The starting design was an 82-residue minibinder that laid two helices against a largely helical face of a bacterial HMA domain-containing protein. Every structure and every binding outcome described here was computed, and none was measured.

Target sequence: MFNFSKSKKQNEDLKTVTLKLSGLHCTSCATNIDLTLEDTPGISSSDTNYQKSEAKITFDPVKTDLDSIRKIITDLGYQSE

Starting binder sequence: SESPPEKMANPYEKEFPMLLKEKDKLPKKRYLKILKKMLREIEEAMEDLKEKYPGDPKAEEIIAKLEELAEKVRKEIEEVEQ

Predicted starting complex, target first:
């Protein structure tokens, strides 16, 4: 019933960043970035826009950090600025 | 006033048919997520063109093509969700 009874206090301290990306070739690429990031502990959401070459990422800075997020993007074959 | 760059405006016109050809190779949830992202980007592209190039005949041409494509993408989303 209350499957969302995880700590709300951690979600209230989320950070949102926008990363400029390169190497995106299609909407499928952008979706793959979002799915991969959203499967990563500490990442609440990712919204990658192919046409703008940007990813808007919301994460818990206690559980992950920007360097880790950038590494995931690099491991997928893209670059982040 | 400036006219929109012809090449940047509608990459989705090529992407959508390729995605349709590959749909059976994708999990349904992933396919649907790609379609919804594509639709949102098409809608954003139309709004950006209307805002940046009001009344520009080239922009209006591109918007009409994007609108036609958006309708095809919406229809595919509906079919997948049924």
């Amino acid at each position: 019933m209350f499957n969302f009874s995880k700590s709300k206090k951690q979600n209230e301290d989320l950070k949102t960043v926008t990363l400029k990306l390169s190497g995106l070739h299609c909407t499928s690429c952008a979706t793959n970035i979002d799915l991969t990031l959203e499967d990563t502990p500490g990442i609440s959401s990712s919204d990658t826009n192919y046409q703008k070459s940007e990813a808007k990422i919301t994460f818990d800075p206690v559980k992950t950090d920007l360097d880790s997020i950038r590494k995931i993007i690099t491991d997928l074959g893209y670059q982040s600025e | 006033s400036e006219s929109p760059p012809e090449k940047m405006a509608n990459p989705y016109e090529k992407e959508f048919p390729m995605l349709l050809k590959e749909k059976d190779k994708l999990p349904k949830k992933r396919y649907l997520k790609i379609l919804k992202k594509m639709l949102r980007e098409i809608e954003e592209a139309m709004e950006d063109l209307k805002e940046k190039y009001p009344g520009d005949p080239k922009a209006e041409e591109i918007i009409a093509k994007l609108e036609e494509l958006a309708e095809k993408v919406r229809k595919e989303i509906e079919e997948v969700e049924q």

On the binder's first helix, P11 rested against target Y50 and Y12 hydrogen-bonded to target Q51. Binder E15 lay against target C26 and T27, hydrogen-bonding to the T27 side chain and to the backbone of T27 and S28.

The second helix ran across the site. Binder R30, K33, I34 and M38 between them covered target T27, S28, T31, N32 and L35. Binder K37 formed salt bridges with target D34 and D47, and binder R40 also paired with D47. Further along, binder E41 and E44 met the target stretch from N49 to Q51. Each new design was built on the best one so far, the incumbent, and judged against it.

By the model's reckoning, the E15N/K29R variant was a far weaker binder than the incumbent. It could not be placed reliably on the target, so its contacts were unknown. Binder K29 had made no lasting contact, whereas E15 had held the start of a target helix at T27 and S28. That made the shorter, uncharged asparagine the likelier cause, although this design did not separate the two substitutions.

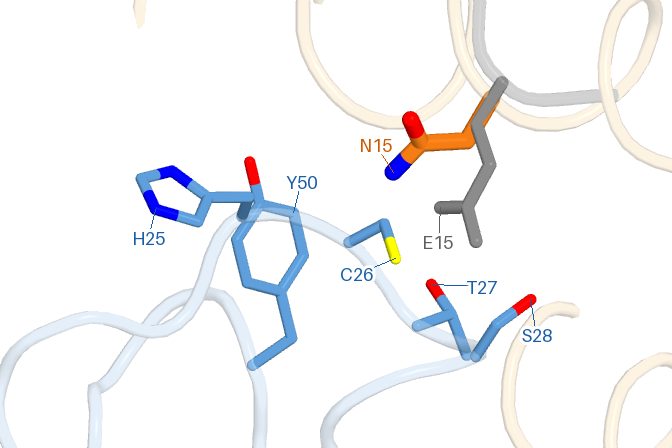
E15N laid onto the incumbent's pose near target H25, C26, T27, S28 and Y50, with the old side chain gray, the new one orange and the target's residues blue. Only one of the repeated predictions is pictured each time, with dashes for its possible hydrogen bonds; some don't hold up in repeat predictions, and the text doesn't count them.

Following R40K, on the binder's second helix, predicted affinity decreased. Lysine kept the salt bridge that arginine had made with target D47, a strand residue. The contacts therefore did not explain the decline, and a positive charge here was evidently not enough to match the incumbent.

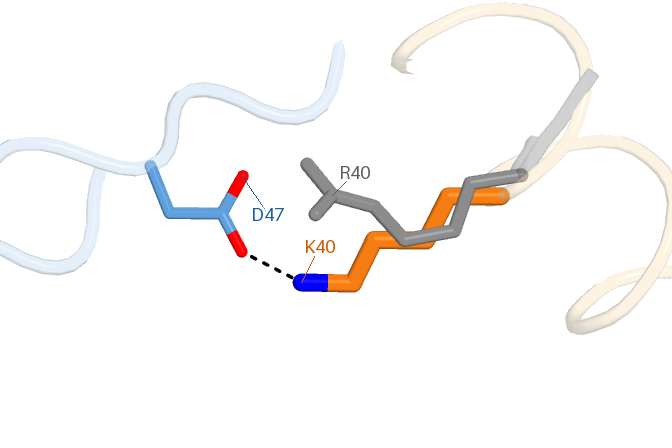
R40K beside target D47.

Relative to the incumbent, E15L made the modelled interaction much weaker. No dependable binding arrangement emerged. Leucine offers a greasy surface but cannot accept the hydrogen bonds that glutamate had taken from target T27 and S28. Backbone NH groups at the start of a helix lack partners within that helix, so covering them with hydrocarbon was probably costly.

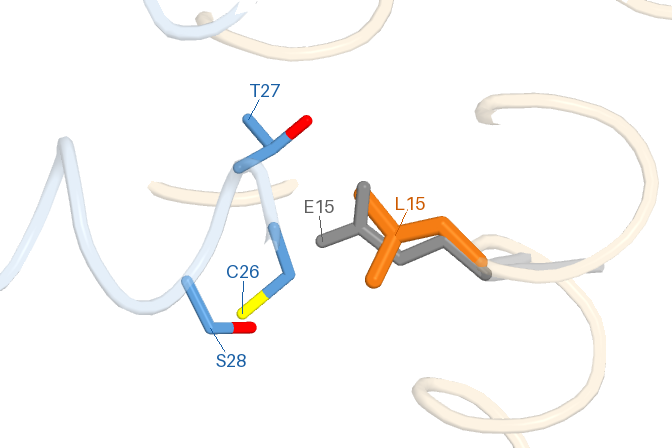
E15L superimposed on the incumbent's pose, with target C26, T27 and S28.

The R40H form of the binder was predicted to grip the target far less tightly. Histidine, shorter than arginine and mostly neutral, gave up the salt bridge to target D47 and found no regular partner. Elsewhere, binder R30 came away from target L35 while binder D48 gained a salt bridge to target K52. Changes at both ends of the helix suggested a wider disturbance, so the decline could not be assigned to the missing bridge alone.

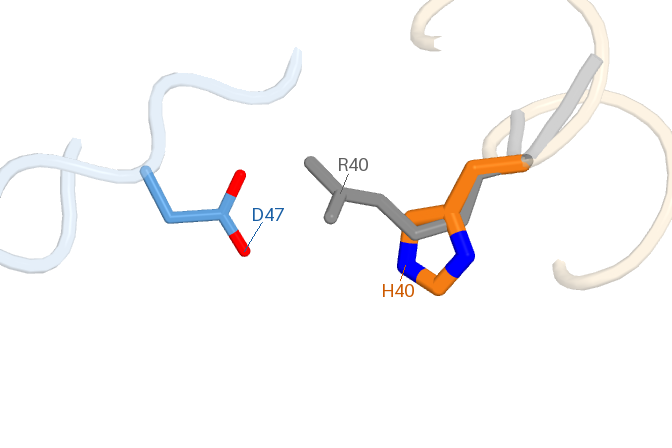
R40H beside target D47.

Following E15F, the binder was expected to bind much more weakly. The model could not settle on a position for it. A bulky ring with no polar atoms had replaced the carboxylate facing target T27 and S28, and, as with leucine, extra hydrophobic surface appeared to be no substitute for hydrogen bonds.

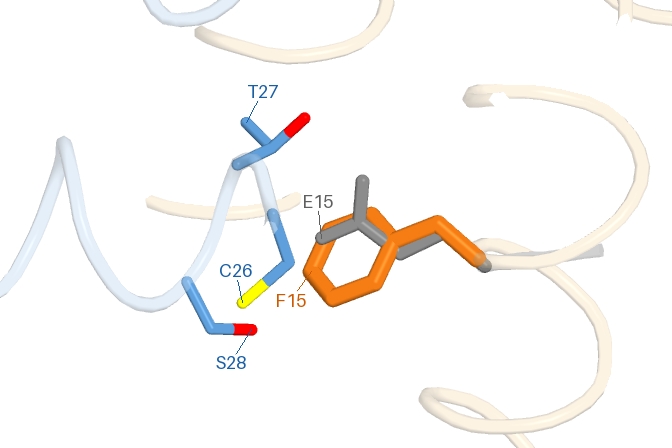
E15F overlaid on the incumbent's pose, near target C26, T27 and S28.

Predicted affinity for the Y12F/E15V variant went down sharply. Its placement on the target was again uncertain. Phenylalanine lacks the hydroxyl with which binder Y12 could hydrogen-bond to target Q51, and valine is short and nonpolar where E15 had reached the target backbone. The earlier results at position 15 suggested that valine could account for the decline, leaving the value of the tyrosine hydroxyl unresolved.

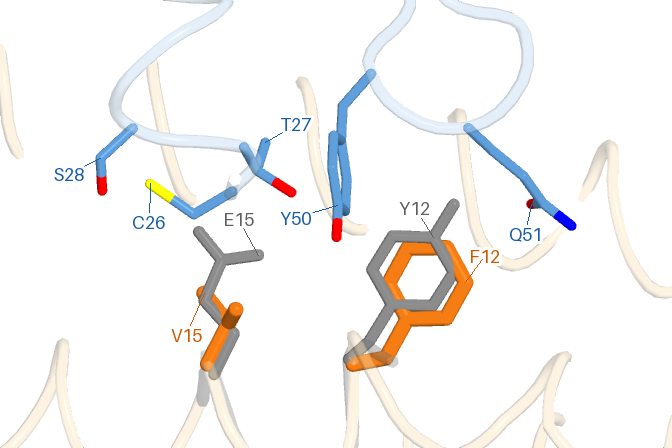
Y12F/E15V laid onto the incumbent's pose, with target C26, T27, S28, Y50 and Q51.

In the model, the I34S/E41H variant was a much poorer binder than the incumbent. Binder I34 had filled the space against target T27, S28 and T31, but the small serine only grazed T31. Binder H41 stayed against target N49 and hydrogen-bonded to target D47, abandoning glutamate's bonds to the backbone of Y50 and Q51. The binder shifted, and its E15 lost its hold on target C26 and T27. Either substitution could have started that movement.

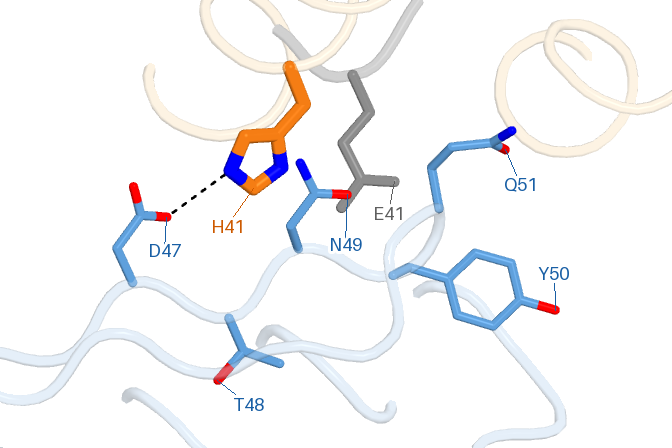
E41H beside target D47, T48, N49, Y50 and Q51.

With K33V, computed affinity fell steeply from the incumbent's level. The long stem of binder K33 had lain across target T31 and L35, whereas valine reached only T31. Binder R30 also lost L35, and binder E41 lost its hydrogen bond to the backbone of target Q51. New salt bridges from binder E44 and D48 to target K52 did not compensate. The position seemed to need length, and valine's low preference for helices may have added to the cost.

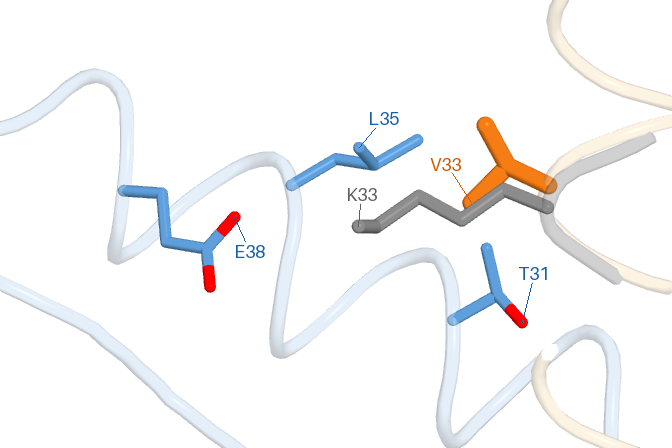
K33V with target T31, L35 and E38.

R40Y/E44R left the predicted interaction far weaker than the incumbent's. Tyrosine at binder position 40 made a hydrogen bond to target D47 in place of the salt bridge. The new R44 took over the ionic pairing with D47 and leaned on target N49, to which glutamate had hydrogen-bonded. The binder moved, pulling its I34 off target S28 and its K37 and M38 off target T27. Keeping D47 paired apparently did not make up for that loosened fit, though neither substitution could be singled out.

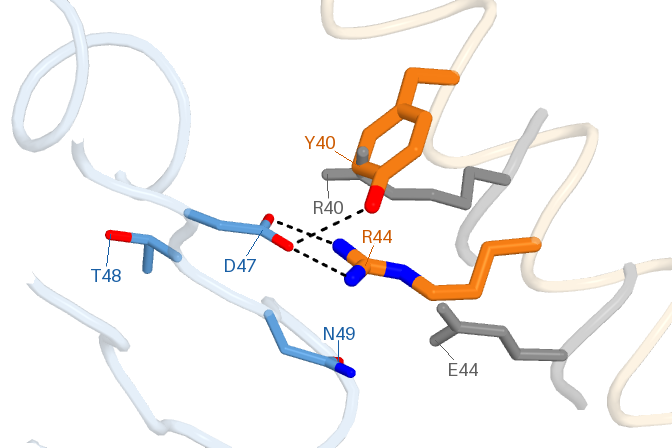
R40Y/E44R with target D47, T48 and N49.

The K37N/E41L form had a much looser modelled grip on the target. Binder K37 had stretched along target T27, A30 and T31 to pair with D34 and D47 and bond to the T48 backbone. Asparagine managed only hydrogen bonds to target T31 and D34. Binder L41 nestled against target T27, N49 and Y50 but could not reproduce glutamate's backbone hydrogen bonds. Binder P11 also left target Y50, and binder I34 left target S28. Together, the substitutions seemed to trade a well-matched polar network for too little packing.

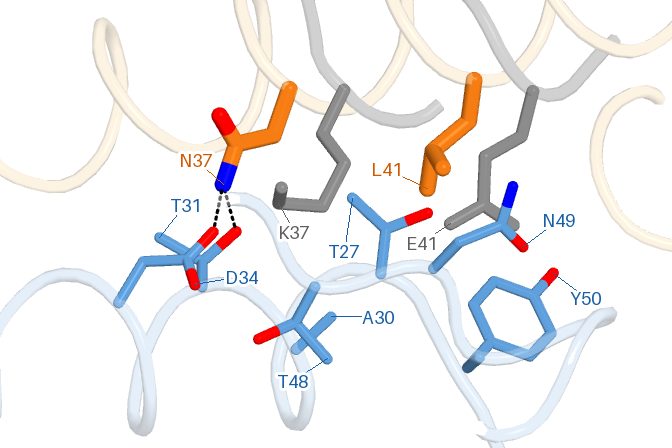
K37N/E41L among target T27, A30, T31, D34, T48, N49 and Y50.

After E15Y, the binder was predicted to bind far more weakly. The model found no convincing way to dock it. Tyrosine can hydrogen-bond, but its neutral hydroxyl sits at the far end of a large, rigid ring. The site at target T27 and S28 thus appeared to call for glutamate's particular reach and charge, beyond mere polarity.

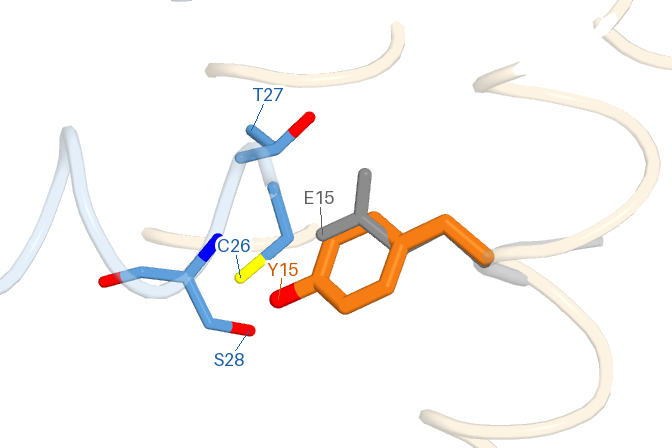
E15Y superimposed on the incumbent's pose, near target C26, T27 and S28.

Computed affinity for the I34L/R40M variant dropped a long way. The complex was too uncertain for contacts to be read. Leucine has the size of isoleucine but branches further out, which may have spoiled the fit against target T27, S28 and T31. Methionine removed the charge facing target D47. How the loss divided between them was unknown.

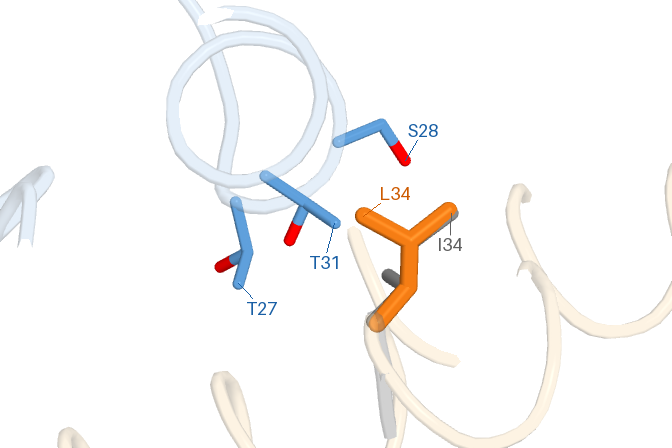
I34L overlaid on the incumbent's pose, with target T27, S28 and T31.

By the model's estimate, the R40Q variant was about as good a binder as the incumbent. Glutamine made no persistent contact with the target, and binder K37 slipped off target T27. The salt bridge from position 40 to target D47 therefore looked dispensable, perhaps because K37 also served that aspartate. The contacts did not show why glutamine was tolerated when lysine and histidine were not. With no gain, the starting design remained the incumbent.

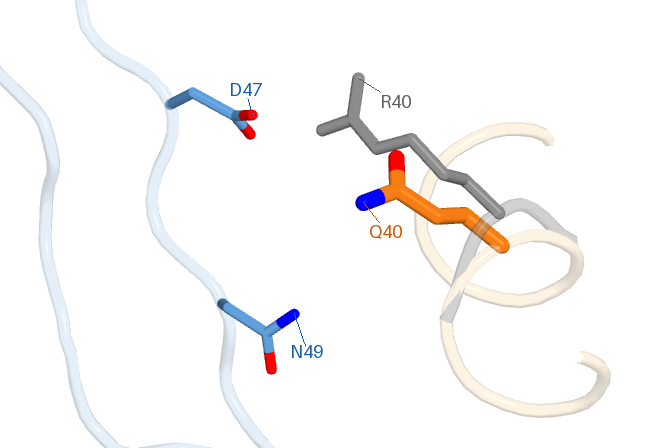
R40Q with target D47 and N49.

Predicted affinity following K33R increased greatly over the incumbent's. Arginine preserved lysine's contacts with target T31 and L35 and added a salt bridge to target E38, further along the same helix. Its longer reach and broad charged tip probably let it meet that carboxylate while its stem still covered the leucine. This agreed with the cost of shortening the side chain to valine. K33R was carried forward as the new incumbent.

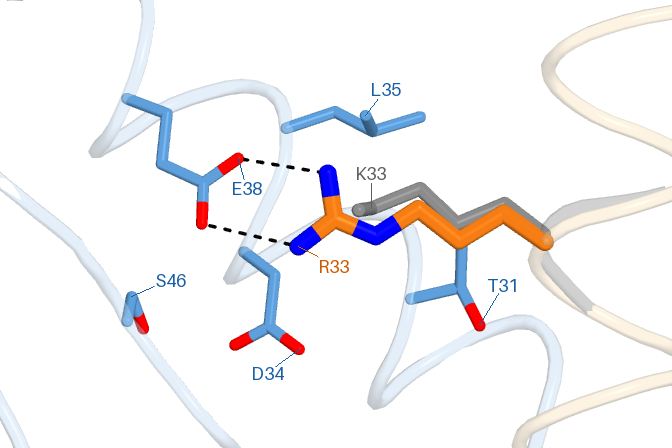
K33R with target T31, D34, L35, E38 and S46.

Relative to this incumbent, K29R made the computed interaction weaker. Binder K29 had stayed clear of the target, and arginine only brushed target L35, gaining no salt bridge. That small change did not explain the decline. The exchange that had helped one helical turn away did not help here, and lysine was kept.

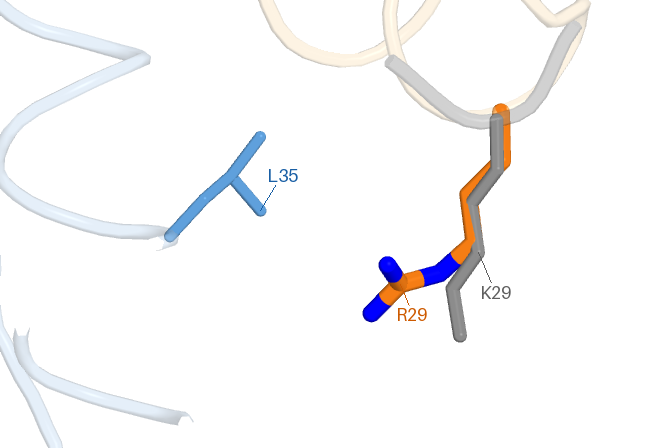
K29R near target L35.

The E15N/K29R form, this time built with R33 in place, was predicted to hold the target far less tightly. As before, the binder had no well-defined placement. In the incumbent, its E15 had hydrogen-bonded to both the side chains and the backbone of target T27 and S28. Since K29R alone had done less harm and still allowed docking, the asparagine was probably the main cause, and the added bridge to target E38 did not rescue it.

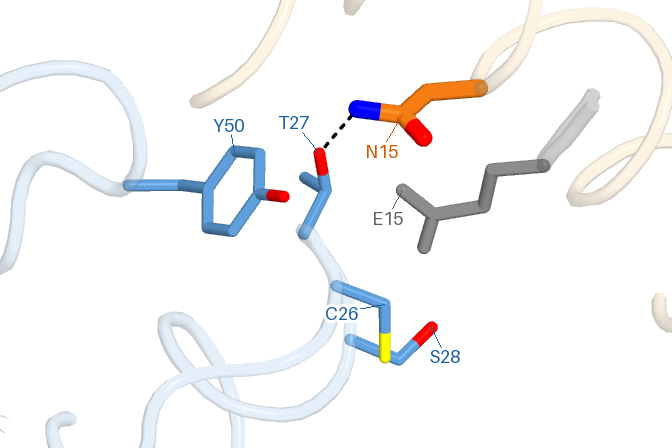
E15N laid onto the incumbent's pose, with target C26, T27, S28 and Y50.

Following P11A/A45L, the binder was expected to bind more strongly. On its second helix, A45 had only skimmed target Q51, and the larger leucine settled against it. On its first helix, alanine kept little of proline's contact with target Y50, but binder M8 now lay against both Y50 and Q51. Binder I34 gained contact with target T27 while binder Y12 lost it. Fuller coverage of Y50 and Q51 plausibly explained the gain, although neither substitution was tested alone. Both were carried forward.

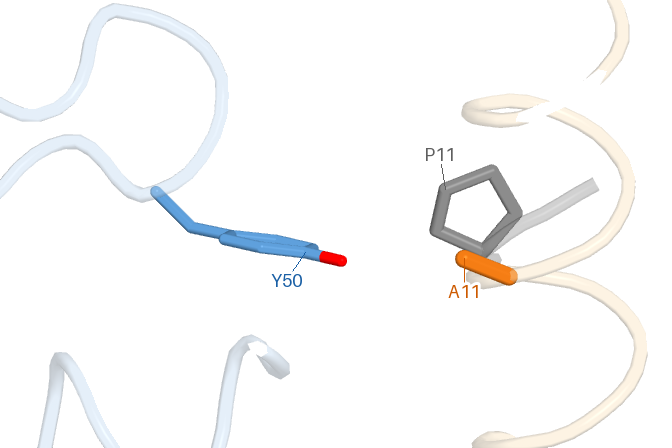
P11A beside target Y50.

The best design overall was thus P11A/K33R/A45L. It was predicted to bind far more strongly than the starting design, and its interface was modelled with confidence.

Final binder sequence: SESPPEKMANAYEKEFPMLLKEKDKLPKKRYLRILKKMLREIEELMEDLKEKYPGDPKAEEIIAKLEELAEKVRKEIEEVEQ

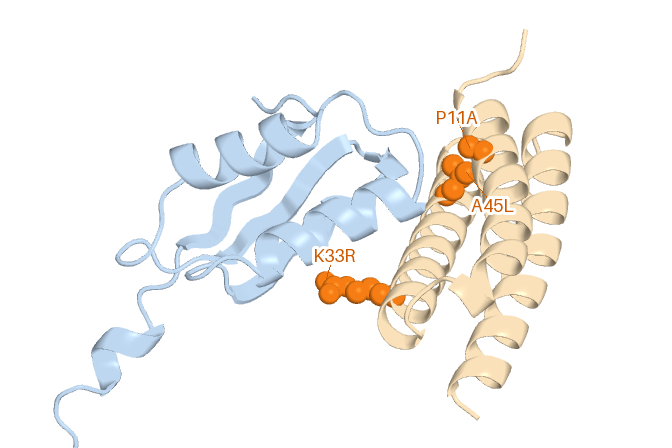
The whole final complex, with the target pale blue, the binder pale orange and the side chains that differ from the start shown as orange spheres.

The predictions favored, above all, a glutamate at binder position 15 to cap the target helix at T27 and S28. Every design that replaced it, whether with a shorter polar, an aliphatic or an aromatic residue, lost its defined placement. At binder position 33 they favored arginine, long enough to cross target T31 and L35 and pair with E38, and disfavored the short valine.

In the middle of the interface, they favored keeping binder I34 against target T27, S28 and T31, binder K37 between target D34 and D47, and binder E41 on the backbone of target Y50 and Q51. That evidence was less direct, because these positions were only changed in pairs. Around target Y50 and Q51, the preferred arrangement combined alanine at binder position 11 with leucine at 45, with binder M8 and Y12 also covering the patch.

Binder position 40 accepted arginine or glutamine, while lysine and histidine were predicted to weaken binding, as was arginine at position 29. More generally, the predictions argued against putting hydrophobic side chains where the target's backbone needed hydrogen bonds, and against accepting a new salt bridge at the edge of the site at the expense of contacts along the target helix from T27 to L35.